# Side-chain changes in a minibinder against a viral nucleotidyl transferase domain

A strand surface that mixes positive charge with hydrophobic side chains poses a threefold problem: a binder has to satisfy exposed backbone groups, cover nonpolar patches and accommodate lysine and arginine. The site studied here was of this kind. The target was a polymerase nucleotidyl transferase domain-containing protein from a viral metagenome, possibly a single domain of it, and the binder was a 77-residue minibinder. All structures and effects on binding were computed, and none was measured.

Target sequence: METTRNKLPEKVELFFQELSEYLDKKLLYYGSVQRRDYFEGKSDIDVDIFTDNENSTITKLQHFLDKPKERFKKIIWRLNHNNQVVYGYKIYYTSPEKDFQVEFAIYNEKYKKGVLKEHLKKTVLPFYAIWLLTILKFFYYQLHLIDKSTFTYIKKLIMTHGIGLPHDDFVVLK

Starting binder: GLDEEVISYLYDNYKDFYDGDGIFYLPDGMSEEEEEAAMEFYELFLQNGIDVEEAFENMTEEELLQLFEKLKKEAKQ

Predicted structure:
């Protein structure tokens, strides 16, 4: 999670290196950037930041990204595996050239173990889910054959079903 | 009151502030008091094991308000 399984362009790697140094925080990657259904420049890069001081980290991130504080959205959710209620902040960042986009999530350090466990489920999917996501993303990003709301809906269905099934059961079939 | 107004707004609009996968965002443009009420609503429902999306779909605004006030009272005890 501290490195990406997909190789990122040098520009993007430098951006994250400079950000991590600026924040003095590790950037923890999850989601499609860690999977084979990642579409470079099209798929979002999902990043967790854990901190013992959310306000300080948000202020630094606001400055680095050159974004107003209002772009940071307060969030609340309950983890499925342990029923812990988690608070955090999210900001969606698009580069000025619009060649990459990042969804940052900022959580207090006390939530780190629970949040990372939950996000691991989104990082490791059965091969059929990865195959379906790849096809869906191809029709959406390359062919422009489906609209955003349909893409989002179908993506959610694939993710929900894929997270709920052991991926080993489908890989063993001959 | 404030709680009633916040619940009514969330009831009508929560899909705009819900990622569809369990994460609730605070609505834009709320005052500090409105944000605190909205966060308290989500916190109390989630802490008590209530599926908030299901509650919005299956309960009336009045039922949601009554449950919220009940949970607030219990949390102060």
């Amino acid at each position: 999670m501290e490195t990406t399984r997909n190789k990122l362009p040098e520009k993007v790697e430098l951006f994250f290196q400079e950000l991590s140094e600026y924040l003095d925080k590790k950037l923890l990657y999850y989601g499609s950037v860690q999977r084979r259904d990642y579409f470079e420049g099209k798929s979002d890069i999902d990043v967790d930041i854990f901190t013992d001081n959310e306000n300080s980290t948000i202020t630094k991130l606001q400055h680095f990204l050159d974004k107003p504080k209002e772009r940071f959205k307060k969030i609340i959710w309950r983890l499925n595996h342990n029923n812990q209620v988690v608070y955090g902040y999210k900001i969606y960042y698009t580069s000025p050239e619009k060649d990459f986009q990042v969804e940052f999530a900022i959580y207090n350090e006390k939530y780190k173990k629970g949040v990372l466990k939950e996000h691991l489920k989104k990082t490791v999917l059965p091969f059929y889910a990865i195959w379906l996501l790849t096809i869906l993303k191809f029709f959406y990003y390359q062919l422009h054959l489906i609209d955003k709301s349909t893409f989002t809906y179908i993506k959610k269905l694939i993710m929900t079903h894929g997270i709920g099934l052991p991926h080993d059961d489908f890989v063993v079939l001959k | 009151g404030l709680d009633e107004e916040v619940i009514s707004y969330l009831y009508d609009n929560y899909k705009d502030f819900y990622d569809g996968d369990g994460i609730f965002y605070l609505p834009d443009g709320m005052s500090e008091e409105e944000e605190e009420a909205a966060m308290e609503f989500y916190e109390l429902f989630l802490q008590n094991g209530i599926d908030v999306e299901e509650a919005f779909e299956n309960m009336t605004e009045e039922e949601l308000l009554q449950l919220f006030e009940k949970l607030k009272k219990e949390a102060k005890q």

In the starting model, a binder loop ran along the target strand from Lys73 to Arg78, while binder helix 2 lay against target Ile76, Val85 and Tyr87. Every change was made in the binder, and each design was compared with the best so far, called the reference.

## The strand-pairing loop and the adjacent helix

In the p.Tyr42Phe variant, the binder's predicted hold on the target was weaker. Tyr42, in helix 2, packed against target Ile76, and phenylalanine did the same. The change removed only a hydroxyl group, which may have suited a partly solvent-exposed position, but the contacts did not explain the loss.

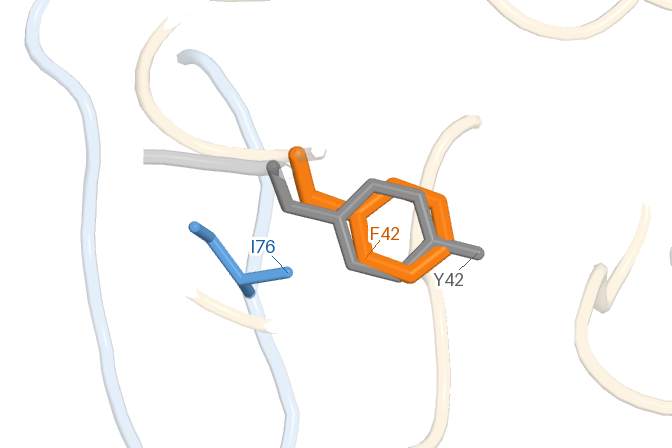
The p.Tyr42Phe change beside target Ile76, with the old side chain in gray, the new one in orange and target residues in blue. Throughout, dashed lines are the polar contacts of just the one model drawn; the text counts only contacts that most of the models share.

With p.Leu26Asp, the binder was expected to bind far less tightly. Leu26, in the loop, had formed a backbone-to-backbone hydrogen bond with target Lys74 and packed against that residue; the aspartate variant could not be placed reliably on the target. An acid might seem a natural partner for lysine, but the lysine side chain is largely hydrocarbon, and this position probably needed to cover that part.

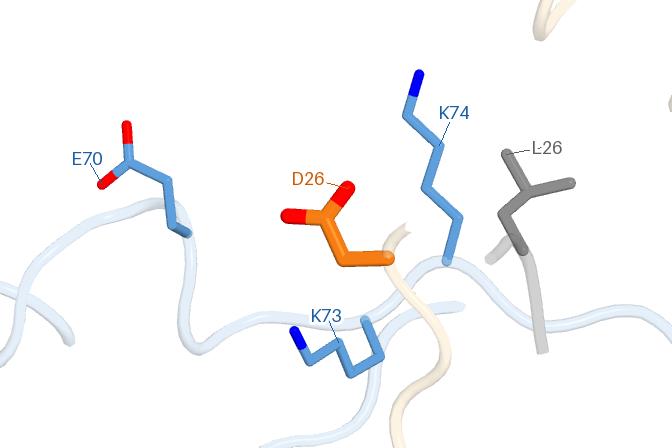
The p.Leu26Asp variant laid onto the earlier design's pose, with target Glu70, Lys73 and Lys74.

Once p.Tyr25Val was made, the modelled interaction was undermined. The loop tyrosine had rested on target Lys73, Ile75 and Lys90, and the shorter valine no longer reached Lys90. Binder Asp19 gained a salt bridge to that lysine, and binder Asp21 gained packing on target Lys122. However, binder Gly20 lost its hydrogen bond to target Lys156, and binder Gln47 lost contact with target Val85. The broad ring apparently helped to seat the loop in a way that the new salt bridge could not replace.

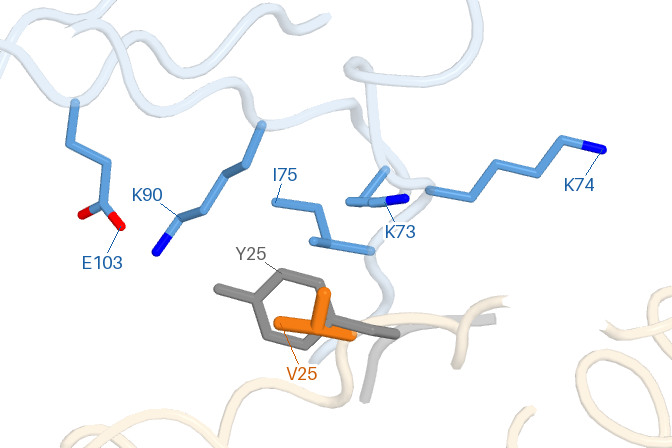
The p.Tyr25Val change with target Lys73, Lys74, Ile75, Lys90 and Glu103.

## Helix 2 and the hydrophobic strand surface

Introduced into the reference, p.Glu43Asn + p.Gly49Tyr loosened predicted binding. Glu43, in helix 2, had both hydrogen-bonded to and packed against target Tyr87, whereas the shorter asparagine kept only the hydrogen bond. In the following loop, Gly49 had just grazed target Arg78, and tyrosine there lay against target Asn83. Reduced packing on Tyr87 was a plausible cause, although the two changes could not be separated.

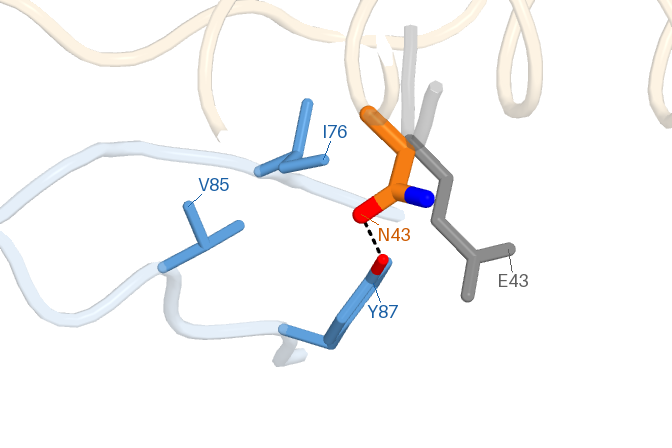
The p.Glu43Asn change with target Ile76, Val85 and Tyr87.

The p.Phe24His + p.Leu46Ile design was predicted to be a much looser binder than the reference, and it settled into no dependable position. Phe24, in the loop, had paired its backbone with that of target Ile76. Leu46, in helix 2, had packed on target Ile76 and Trp77 and made a backbone hydrogen bond to target Arg78. One change added polarity and the other moved a side-chain branch, and this design alone could not show which mattered.

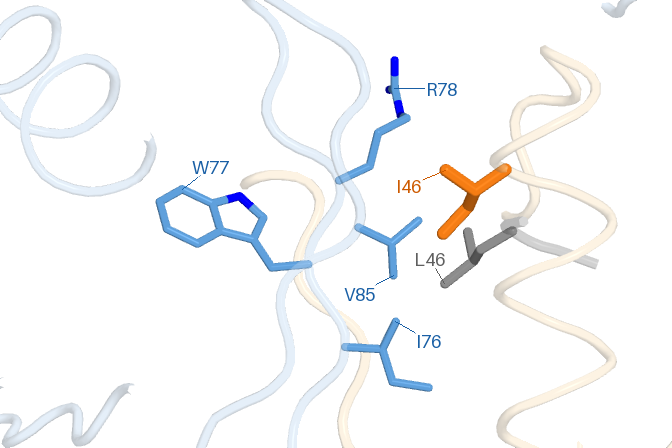
The p.Leu46Ile change with target Ile76, Trp77, Arg78 and Val85.

In the p.Leu46Tyr variant, the computed hold on the target was much weaker. Tyrosine packed on target Ile76, Arg78 and Val85, but lacked the leucine's contact with Trp77 and its backbone hydrogen bond to Arg78. The binder shifted on the target, and its Gln47 came away from Val85. The ring was probably too large for the space that leucine had filled.

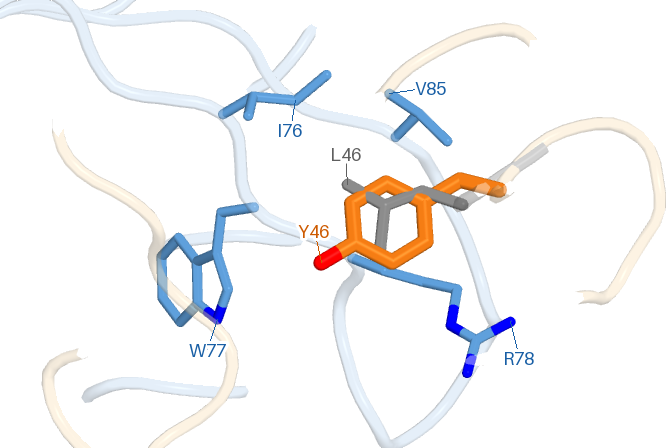
The p.Leu46Tyr change with target Ile76, Trp77, Arg78 and Val85.

With p.Leu46Ile alone, the binder was expected to bind far less tightly. No reliable complex emerged to replace the leucine's contacts with target Ile76, Trp77 and Arg78. This change was therefore enough to account for the earlier double variant, leaving the effect of His24 unknown. Isoleucine matches leucine in size but branches next to the backbone, which is less favorable in a helix. Together with the tyrosine result, this suggested that position 46 selected for shape as well as hydrophobicity.

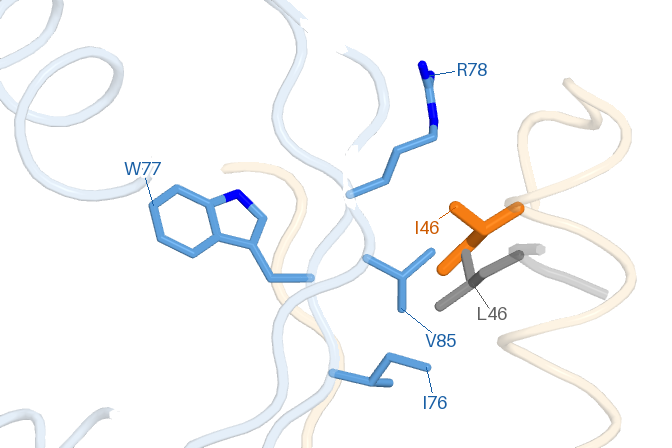
The single p.Leu46Ile change with target Ile76, Trp77, Arg78 and Val85.

Once p.Glu43Tyr was made, the predicted interaction was severely undermined. The new ring packed on target Val85 and Tyr87, but the glutamate's hydrogen bond to Tyr87 was gone. Asparagine had kept the bond without the packing, and tyrosine did the reverse. Both designs fell below the reference, consistent with a position that benefits from a slender polar side chain able to do both.

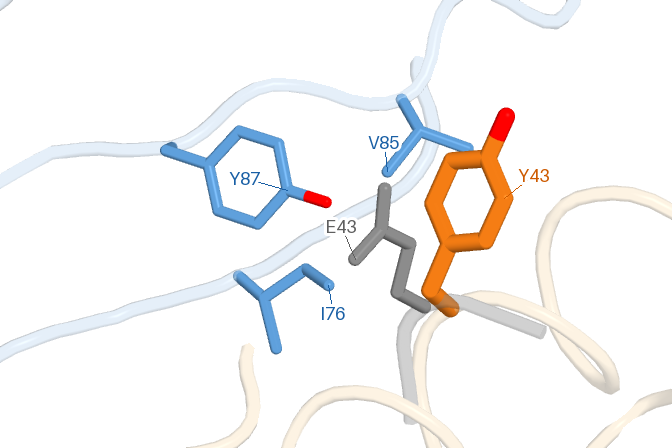
The p.Glu43Tyr change with target Ile76, Val85 and Tyr87.

## The Lys156 contact and the helix face

Engineered into the reference, p.Gly20Pro + p.Gln47Ser loosened modelled binding. In the loop, Gly20 had made a backbone hydrogen bond to target Lys156, and proline replaced this with simple packing. In helix 2, Gln47 had rested on target Val85, which serine scarcely reached. Either the stiffer loop or the shorter side chain could have been responsible.

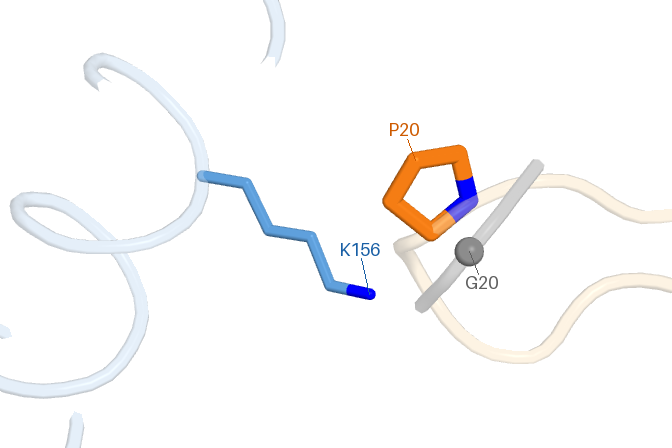
The p.Gly20Pro change beside target Lys156.

The p.Tyr42Ile design was likely, by prediction, a looser binder than the reference. Isoleucine still packed on target Ile76, and binder Leu46 gained contact with target Val85. However, binder Gln47 lost its own contact with Val85, and the salt bridge from binder Asp21 to target Lys122 disappeared. Since phenylalanine had also fallen short, a nonpolar contact with Ile76 seemed insufficient, and the complete tyrosine side chain may have helped to position its surroundings.

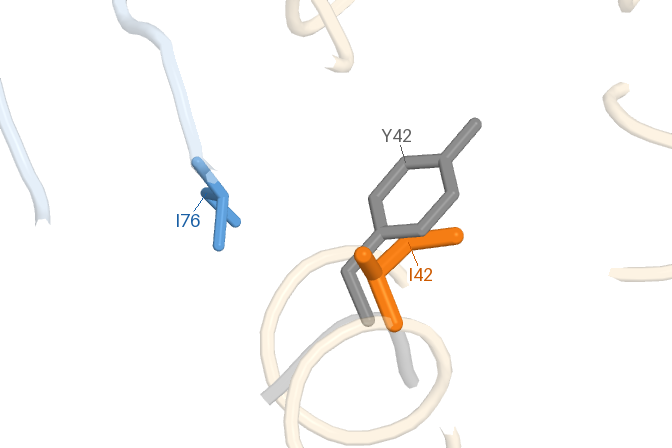
The p.Tyr42Ile change beside target Ile76.

In the p.Met39Leu + p.Leu65Tyr variant, the binder's predicted hold on the target was stronger. Met39, in helix 2, had packed on target Ile76 and Tyr87, while leucine packed on Tyr87 only. Position 65, in helix 4, made no consistent target contact as either residue. These contacts did not explain the gain. The less flexible leucine might have been easier to order on binding, or the tyrosine might have steadied the binder's fold, but neither change was tested alone. Both were carried forward in the new reference.

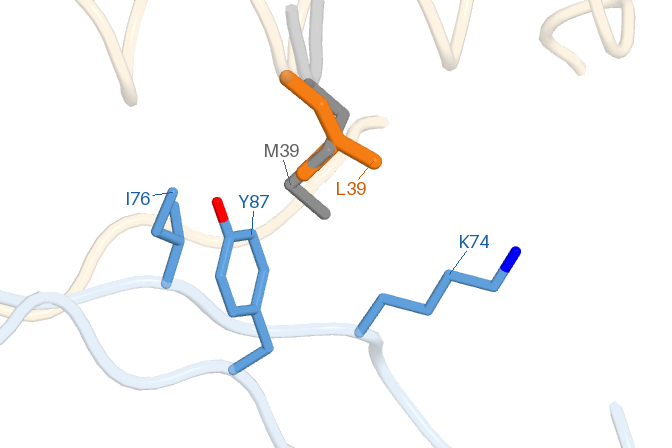
The p.Met39Leu change with target Lys74, Ile76 and Tyr87.

## The binder loops and outlying positions

With p.Leu26Glu, the binder was expected to bind far less tightly than the updated reference. The leucine had provided packing and a backbone hydrogen bond at target Lys74, and the glutamate variant found no trustworthy placement. A longer acid thus fared as poorly as aspartate had, suggesting that the difficulty lay in the charge rather than in the reach.

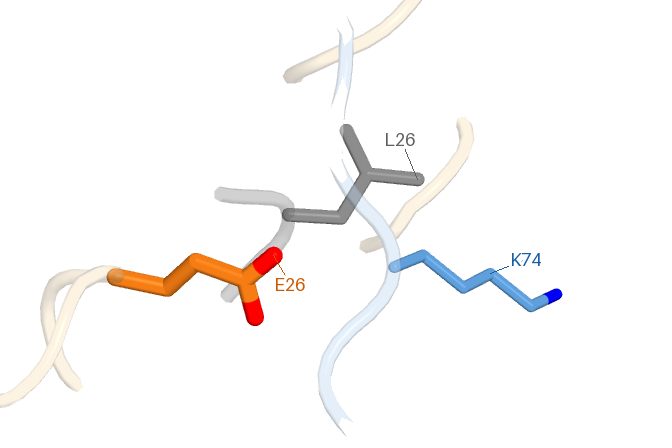
The p.Leu26Glu variant laid onto the earlier design's pose, beside target Lys74.

Once p.Gly20Arg was made, the computed interaction was greatly weakened. Arginine lay against target Lys156 without the glycine's backbone hydrogen bond, and binder Leu46 lost the packing on target Arg78 that it had in the reference. Proline had forfeited the same bond, so the loop may have needed glycine's conformational freedom. A positive charge beside the lysine probably added to the cost.

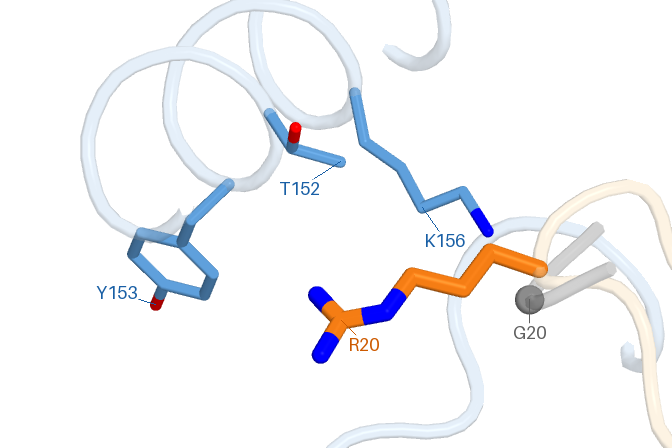
The p.Gly20Arg change with target Thr152, Tyr153 and Lys156.

Introduced into the reference, p.Leu26Ile tightened predicted binding. Isoleucine retained both the backbone hydrogen bond and the packing with target Lys74, so the contacts alone did not account for the improvement. Unlike the acids, it kept the position hydrophobic, and its branching near the backbone may have favored the extended conformation used in strand pairing. The same substitution had been costly at helical position 46. This design became the reference.

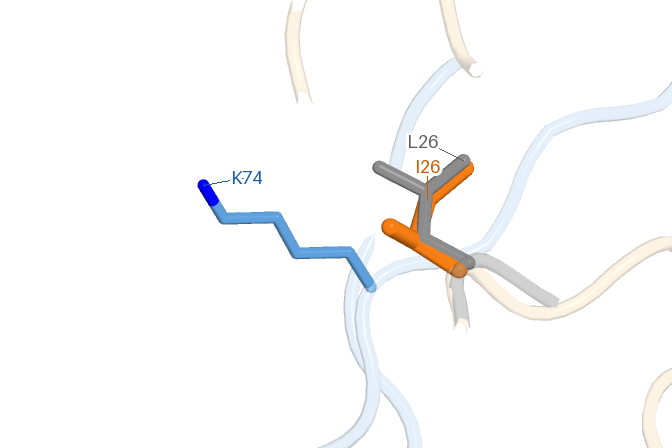
The p.Leu26Ile change beside target Lys74.

The p.Ile50Leu + p.Glu61Ala design was predicted to be a looser binder than the reference. Loop position 50 only brushed target Arg78 with either side chain, and position 61, in helix 4, had no lasting target contact before or after. The interface offered no explanation, although an effect of either change on the binder's own structure was possible.

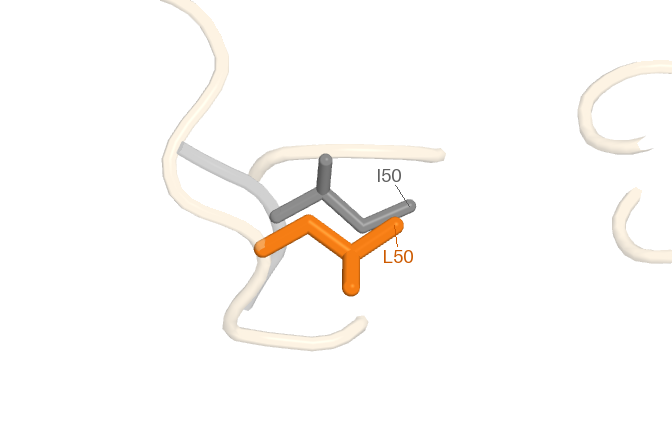
The p.Ile50Leu change, with no target residue close enough to be drawn.

## The complete interface

The best design carried p.Leu26Ile + p.Met39Leu + p.Leu65Tyr. It was predicted to bind far more tightly than the starting binder, and its interface was modelled with confidence.

Final binder: GLDEEVISYLYDNYKDFYDGDGIFYIPDGMSEEEEEAALEFYELFLQNGIDVEEAFENMTEEELYQLFEKLKKEAKQ

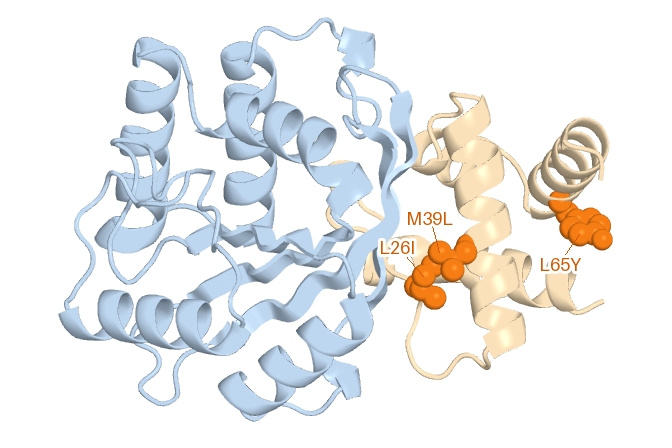
The final complex, with the target in pale blue, the binder in pale orange and side chains that differ from the start as orange spheres.

The predictions favored a binder loop that paired its backbone with target Lys74 and Ile76 through positions 26 and 24. Position 26 did best with a branched hydrophobic side chain, isoleucine ahead of leucine. Position 25 favored tyrosine, spanning target Lys73, Ile75 and Lys90, and position 20 favored glycine, bonded to target Lys156. Binder Ile23 covered target Ile75 and Trp77, while binder Asp21, Asp28 and Glu35 formed salt bridges to target Lys122, Lys73 and Lys74, respectively; these four positions were not varied.

In helix 2, the predictions favored leucine at 46, against target Ile76, Trp77, Arg78 and Val85, tyrosine at 42, against Ile76, and glutamate at 43, against Tyr87. Leucine at 39 was supported only in combination with tyrosine at 65. They argued against acids at 26, arginine at 20, a short side chain at 25, loss of the tyrosine at 42, tyrosine at 43, and either isoleucine or tyrosine at 46.